Student: What surface does this nanobody cover? The target is a peptidase M23 domain-containing protein from Micrococcales.

Target sequence: MRIPVRRLAAIAAAAALWAWPVAAPHPIARPYLAPAGPYGPGHRGIDIRAPAGAEVRAPADGVVHFAGVVVDRPVLSIDHGGGVLSSYEPVVTTLAEGDVVRRGQVIGTLAAGHCTAGTCLHFGVRVDGRYVSPLLFLGGQPRAVLLPP

Starting binder: QVQLVESGGGLVQPGGSLRLSCAASGFTDLIDYLAWFRQAPGKEREGVSWLHLDDGSPTYVDSVKDRFTISRHNANNTVYLQMNMLKPEDTAIYYCAALELGPGGGPYRRPDYWGQGTQVTVSS

Backbone model:
């Protein structure tokens, strides 16, 4: 009779669909395209159109898995548990690996340079080390999209 | 069990050219780049070039820019390094490598998977 009810209530509220990582309107400039093989070309996420400097927000609770420049691009990734990772590029952030983030929290700002016409956020989702369409987690999932790898 | 197998190394005169190949296979987890590294005698391995798997964007260290070209053959999961205008300083064991996203960043991040290497020797 001493269990902190606040912790349990907060966990239960986190089961909803993911929030979009940028504010509406957020049209998709490039859809997900599964690579033909693990090393082949494709589109390992979606490109969401947004202005440079736009706030990027965590779509769900998690822990920063990676924040830094990979080769030539600022990249942020978040571990959401259950084998689910999300990634964001090009995103400038002050967060570091191990930082706890909450759904809706600002996690960085969108840098220029990803889309050839305008500015886009590349938003990727991995489940158990395999890329999936982020739309499976966002509120735009077609009924027939959930295919096994 | 990512497997990376290099080929195409050899002996070449200064100013010459070689084309290295890297055949990639196996299950991959969070791989975003294939890359070439090299290790000259008595030196640590250093990055040479990186290929971003989604869009094919190449990156090069300054010492090889305009001489080396990284590319991919879409049909067979093979990455190439075309090396032109070779210099004695390019003598090294060349390694194919694969990078996952991880803590920290930058072009100097140590790869998660390596091939066994192929020798390139540039001498007159």

Tutor: It covers target loops around Tyr39, Arg44 and Tyr131, plus a hydrophobic patch at Val70 and Val71. Numbering is sequential along each chain, not an antibody scheme. All structures and binding effects are predictions, not measurements, and may be mistaken.

Student: Take that binder as the baseline and imagine only p.Ile31Pro, in CDR1, where isoleucine rests against target Tyr39. How would affinity compare?

Tutor: Predicted affinity is lower, with no reliable pose. Proline may distort the loop that meets Tyr39.

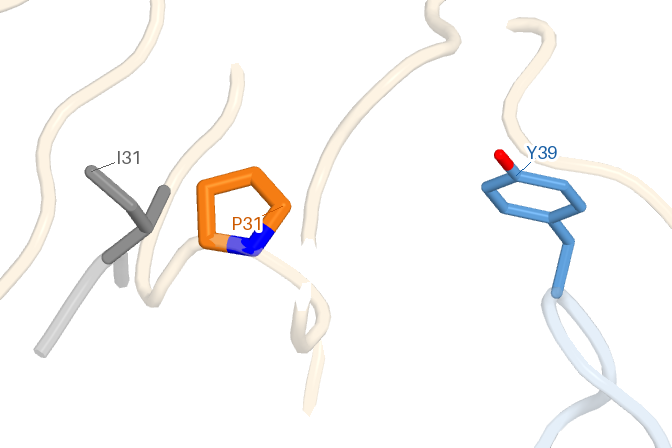
Binder p.Ile31Pro near target Tyr39, with the old side chain gray, the new orange and target residues blue. These views use one predicted model apiece and draw its polar contacts as dashes; the text follows the consensus of the predictions, so the two can differ.

Student: Gain, loss or neutral for framework p.Leu34Tyr with CDR3 p.Pro107Ile? The originals touch target Tyr39 and Val71, respectively.

Tutor: A predicted loss, with uncertain placement. Crowding or a looser loop could be responsible, but neither swap is isolated.

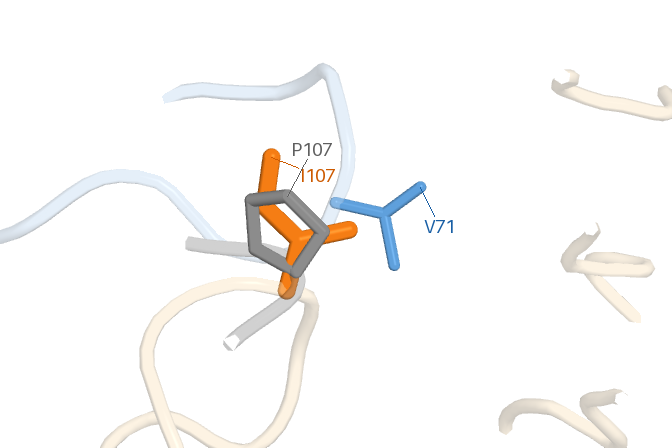
Binder p.Pro107Ile near target Val71.

Student: CDR2 Leu53 contacts target Tyr39, and its backbone hydrogen-bonds to target Arg44. Would p.Leu53Tyr strengthen the grip?

Tutor: No, the modelled grip weakens and no clear pose emerges. The ring may be too bulky.

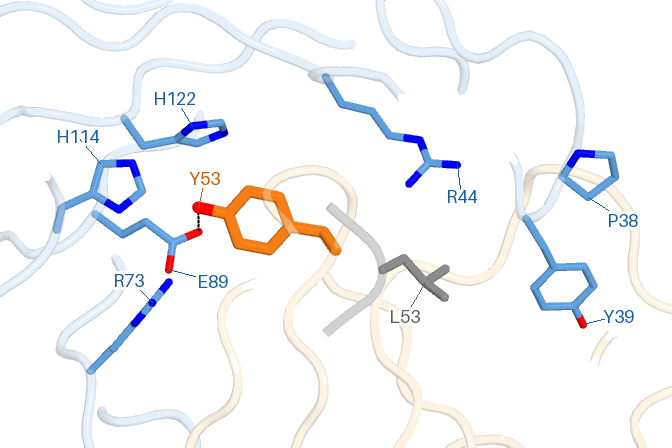
Binder p.Leu53Tyr with target Tyr39, Arg44, Glu89 and neighbours.

Student: CDR3 Gly104 has no lasting target contact. How would affinity compare with p.Gly104Pro?

Tutor: It is computed to be lower, with the pose unresolved. Contacts don't explain this; perhaps proline restricts the turn.

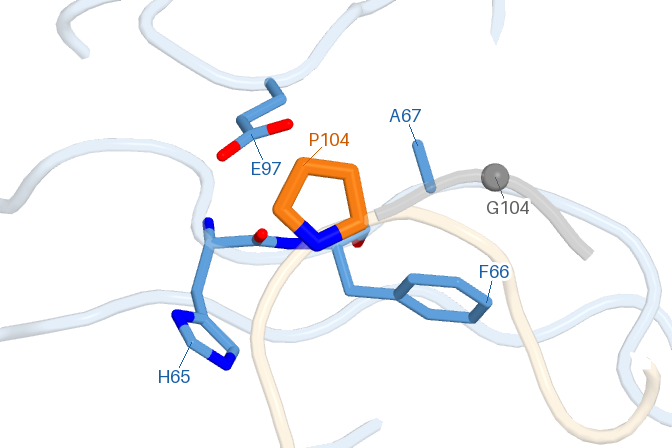
Binder p.Gly104Pro overlaid on the earlier pose, with target His65, Phe66 and Glu97.

Student: CDR1 Leu30 lies against target Arg126 and Gly129. How would you label p.Leu30Ser?

Tutor: A predicted gain, and the new baseline. Ser30 only grazes Gly129, binder Asp32 loses its salt bridge to Arg126, and binder His52 stops packing against target Arg73. Those losses don't explain the gain, though a small polar residue may suit this polar edge.

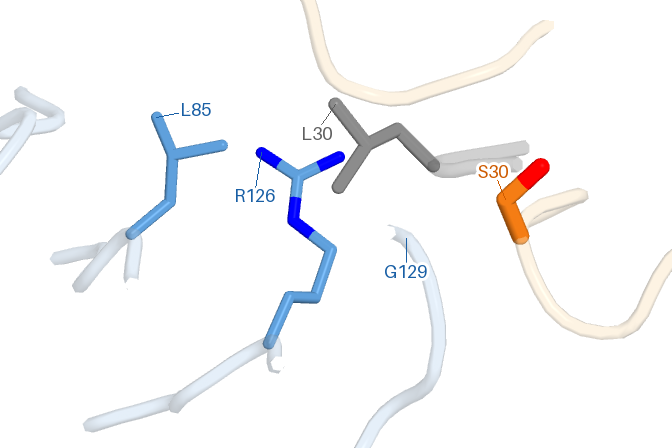
Binder p.Leu30Ser with target Leu85, Arg126 and Gly129.

Student: CDR1 Asp29 now brushes target Pro38 and Tyr131. Would p.Asp29Phe tighten binding?

Tutor: No, predicted binding weakens, without a dependable pose. A large hydrophobic ring may find no pocket here.

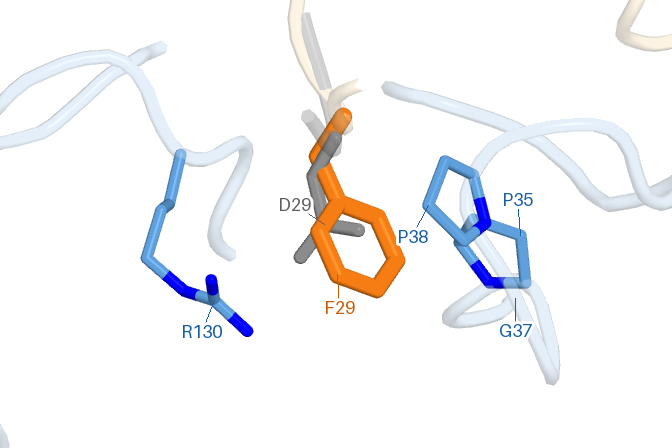
Binder p.Asp29Phe with target Pro35, Pro38 and Arg130.

Student: CDR2 Asp54 contacts target Gly42, His43 and Arg44, hydrogen-bonding to the Gly42 and Arg44 backbones and forming a salt bridge with Arg44. Imagine p.Asp54Ser.

Tutor: Expected affinity is lower. The pose shifts, leaving Ser54 one backbone hydrogen bond to Arg44. Binder Asp32 regains its salt bridge, while His52 and Leu53 bond to target Glu89 and Arg44, respectively. These apparently cannot replace the carboxylate.

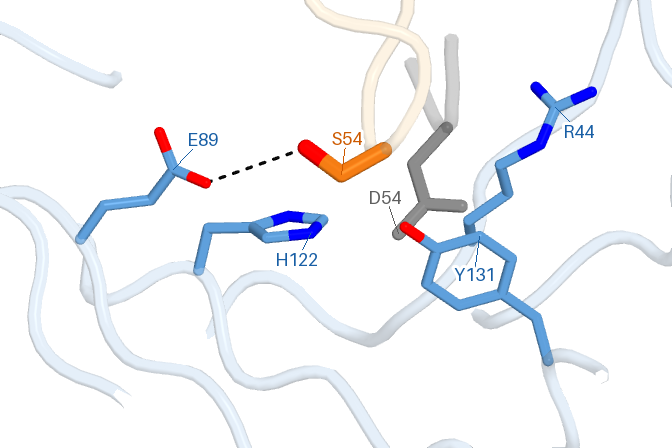
Binder p.Asp54Ser, with the old binder overlaid on the new pose, near target Arg44, Glu89 and His122.

Student: What label fits p.Ser30Lys with p.Tyr33Glu? In CDR1, the serine skims target Gly129 and the tyrosine covers target Val71.

Tutor: A large predicted loss, with no settled pose. Charge beside valine is plausibly costly, but the lysine could also contribute.

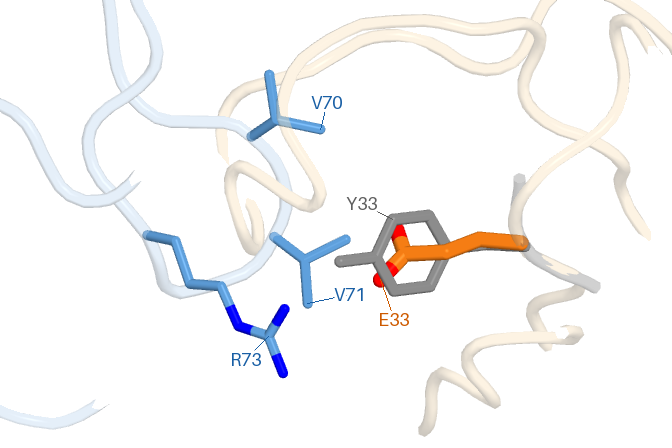
Binder p.Tyr33Glu overlaid on the earlier pose, with target Val70, Val71 and Arg73.

Student: Binder Leu53 still leans on target Tyr39. Would p.Leu53Phe improve the hold?

Tutor: No, the computed hold is much weaker and placement is uncertain. Both aromatic swaps fare poorly, suggesting a problem of shape beyond tyrosine's hydroxyl.

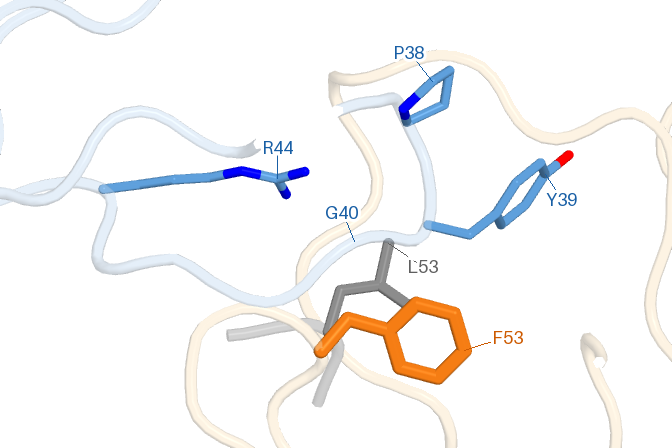
Binder p.Leu53Phe with target Pro38, Tyr39 and Arg44.

Student: CDR2 Asp55 just reaches target Arg30. How would a p.Asp55Thr variant compare?

Tutor: Its predicted affinity is lower, with no trustworthy pose. Aspartate may offer charge attraction or support the turn.

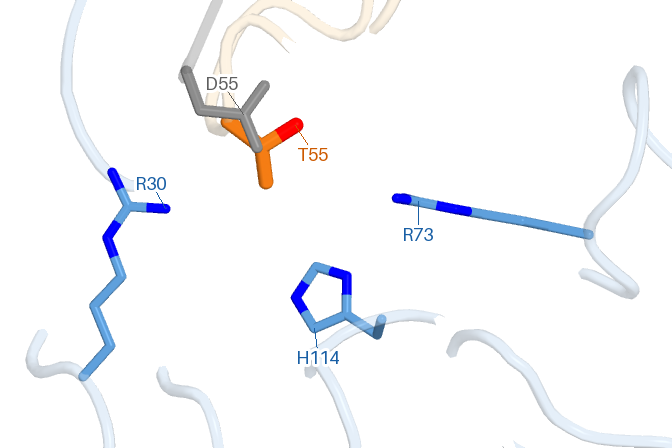
Binder p.Asp55Thr with target Arg30, Arg73 and His114.

Student: In CDR3, Leu101 touches target Val70 and Val75, while Gly104 has no regular partner. Gain, loss or neutral for p.Leu101Ile with p.Gly104Leu?

Tutor: Neutral, as modelled, so the baseline stays. Ile101 keeps Val75 and adds a backbone hydrogen bond to target Arg126, but loses Val70, which Leu104 brushes. Small effects may cancel.

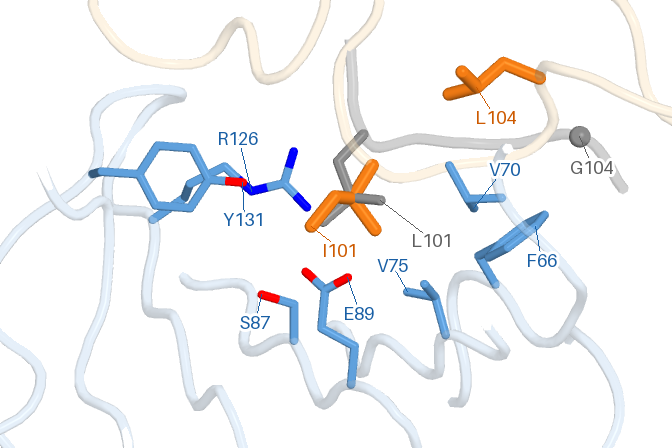
Binder p.Leu101Ile and p.Gly104Leu with target Val70, Val75 and Arg126.

Student: Would CDR1 p.Phe27Asp with CDR3 p.Gly104Trp strengthen binding? Neither original residue consistently touches the target in the baseline.

Tutor: No, predicted binding falls sharply, and the pose is unclear. Lost contacts don't account for it; either swap might disturb its loop.

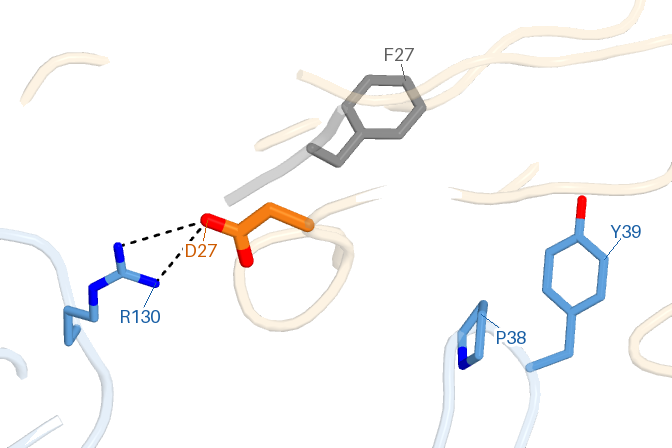
Binder p.Phe27Asp with target Pro38, Tyr39 and Arg130.

Student: Imagine p.Asp55Gly, removing the side chain from the position that grazes target Arg30.

Tutor: Expected affinity is far lower, without a reliable pose. So faint a contact hardly explains that; glycine may loosen CDR2.

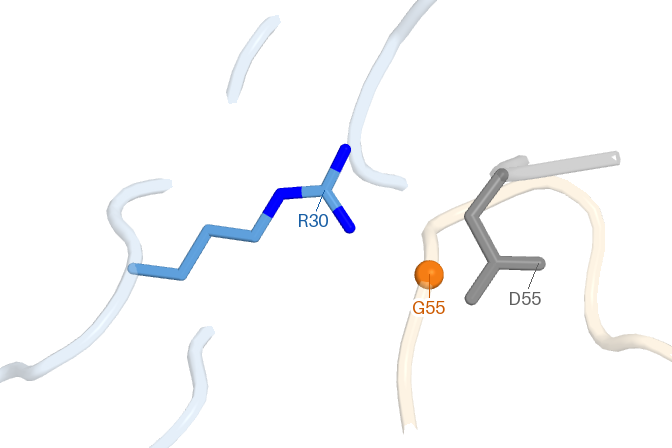
Binder p.Asp55Gly near target Arg30.

Student: How would you label p.Asp54Arg, replacing the salt-bridge partner of target Arg44?

Tutor: A predicted loss, with placement unresolved. Like serine, arginine removes the negative charge, and it probably repels Arg44 too.

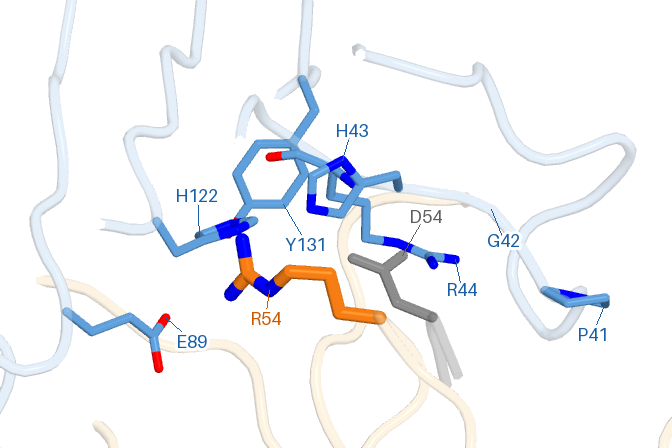
Binder p.Asp54Arg overlaid on the earlier pose, with target Gly42, His43 and Arg44.

Student: Would p.Asp55Pro, at that light contact with target Arg30, firm up the grip?

Tutor: No, the modelled grip weakens. Pro55 meets target His114, and binder Phe27, Asp32 and His52 gain contacts with target Pro38, Arg126 and Glu89, respectively. However, binder Asp54 loses its backbone bond and packing with target Gly42, again suggesting that Asp55 supports the turn.

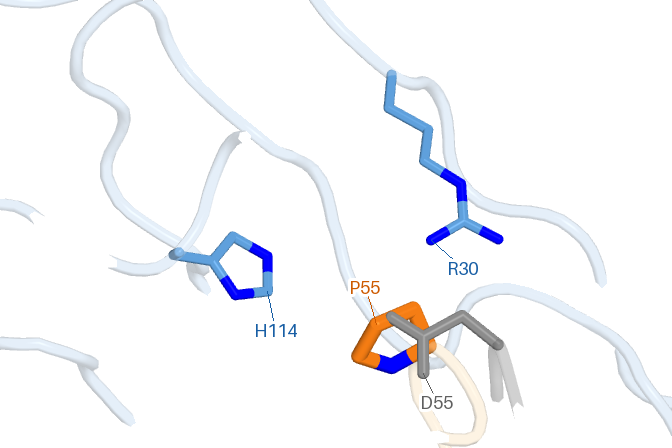
Binder p.Asp55Pro with target Arg30 and His114.

Student: CDR3 Arg109 sits against target Val70. Imagine a variant differing only by p.Arg109Lys.

Tutor: Predicted affinity is far higher, and this becomes the baseline. Lys109 keeps Val70, adds target Phe66 and forms a backbone-to-backbone hydrogen bond with target Val69. The charge is unchanged, so the slimmer side chain may let CDR3 settle against this hydrophobic strand.

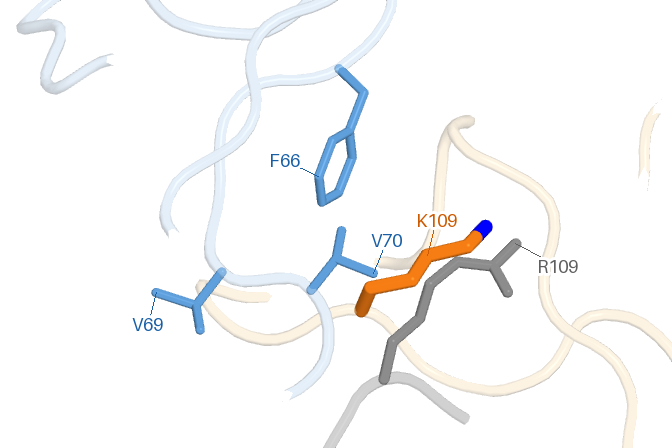
Binder p.Arg109Lys with target Phe66, Val69 and Val70.

Student: Gain, loss or neutral for p.Leu53Glu, where leucine still meets target Tyr39?

Tutor: A large computed loss, with no clear pose. Together with the aromatic swaps, it suggests this position needs both leucine's shape and its hydrophobicity.

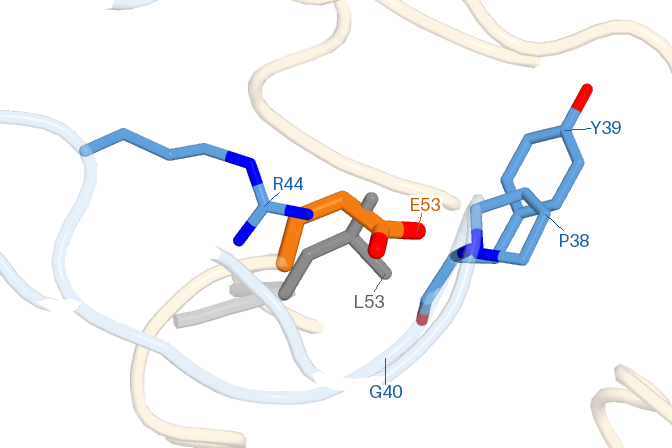
Binder p.Leu53Glu overlaid on the earlier pose, with target Pro38, Tyr39 and Arg44.

Student: Binder Asp29 now forms a salt bridge with target Arg130. Binder Leu101 touches target Val70, and its backbone bonds to target Arg126. Would p.Asp29Ser with p.Leu101Tyr strengthen binding?

Tutor: Yes, predicted binding strengthens, and both swaps enter the baseline. Ser29 gives up the bridge and merely brushes target Gly129. Tyr101 keeps leucine's contacts, adds target Val75 and Glu89, and hydrogen-bonds to Glu89. A ring with a polar tip plausibly suits valines bordering an acid, though neither swap can be credited alone.

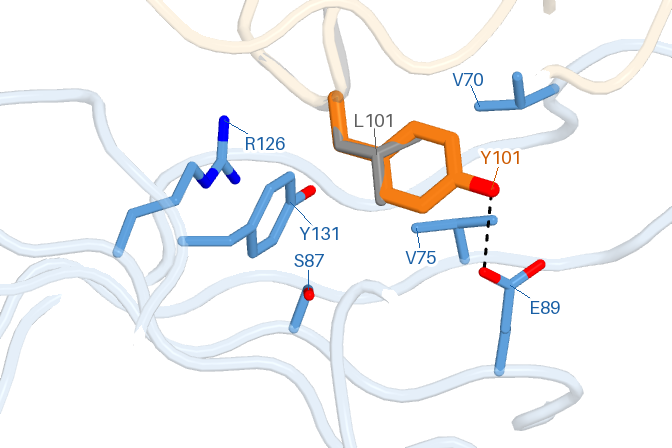
Binder p.Leu101Tyr with target Val70, Val75, Glu89 and Arg126.

Student: Which design is best overall?

Tutor: The one carrying p.Asp29Ser, p.Leu30Ser, p.Leu101Tyr and p.Arg109Lys. It is predicted to bind far better than the start, with a confidently modelled interface.

Final binder: QVQLVESGGGLVQPGGSLRLSCAASGFTSSIDYLAWFRQAPGKEREGVSWLHLDDGSPTYVDSVKDRFTISRHNANNTVYLQMNMLKPEDTAIYYCAALEYGPGGGPYKRPDYWGQGTQVTVSS

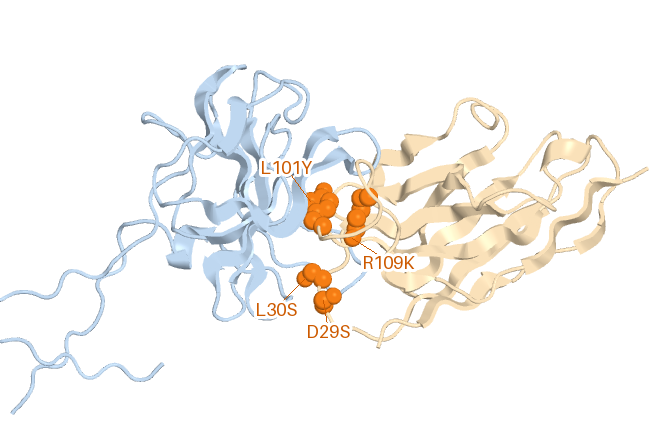
The final complex, with the target pale blue, the binder pale orange and changed side chains as orange spheres.

Student: So what does this target want from a binder?

Tutor: The predictions favor aliphatic side chains around target Tyr39, supplied by binder Ala24, Ile31, Leu34 and Leu53. They favor binder Asp54 facing target Arg44, with Asp55 kept beside it. The target's valine patch takes binder Tyr33, Trp50 and Tyr101, and prefers lysine to arginine at binder position 109. Small, polar serine suits binder position 30, while Ser29 and Tyr101 are supported only as a pair.

On the binder, the predictions argue against aromatic or acidic residues at 53, replacing either aspartate at 54 and 55, phenylalanine at 29, and proline at 31 or 104.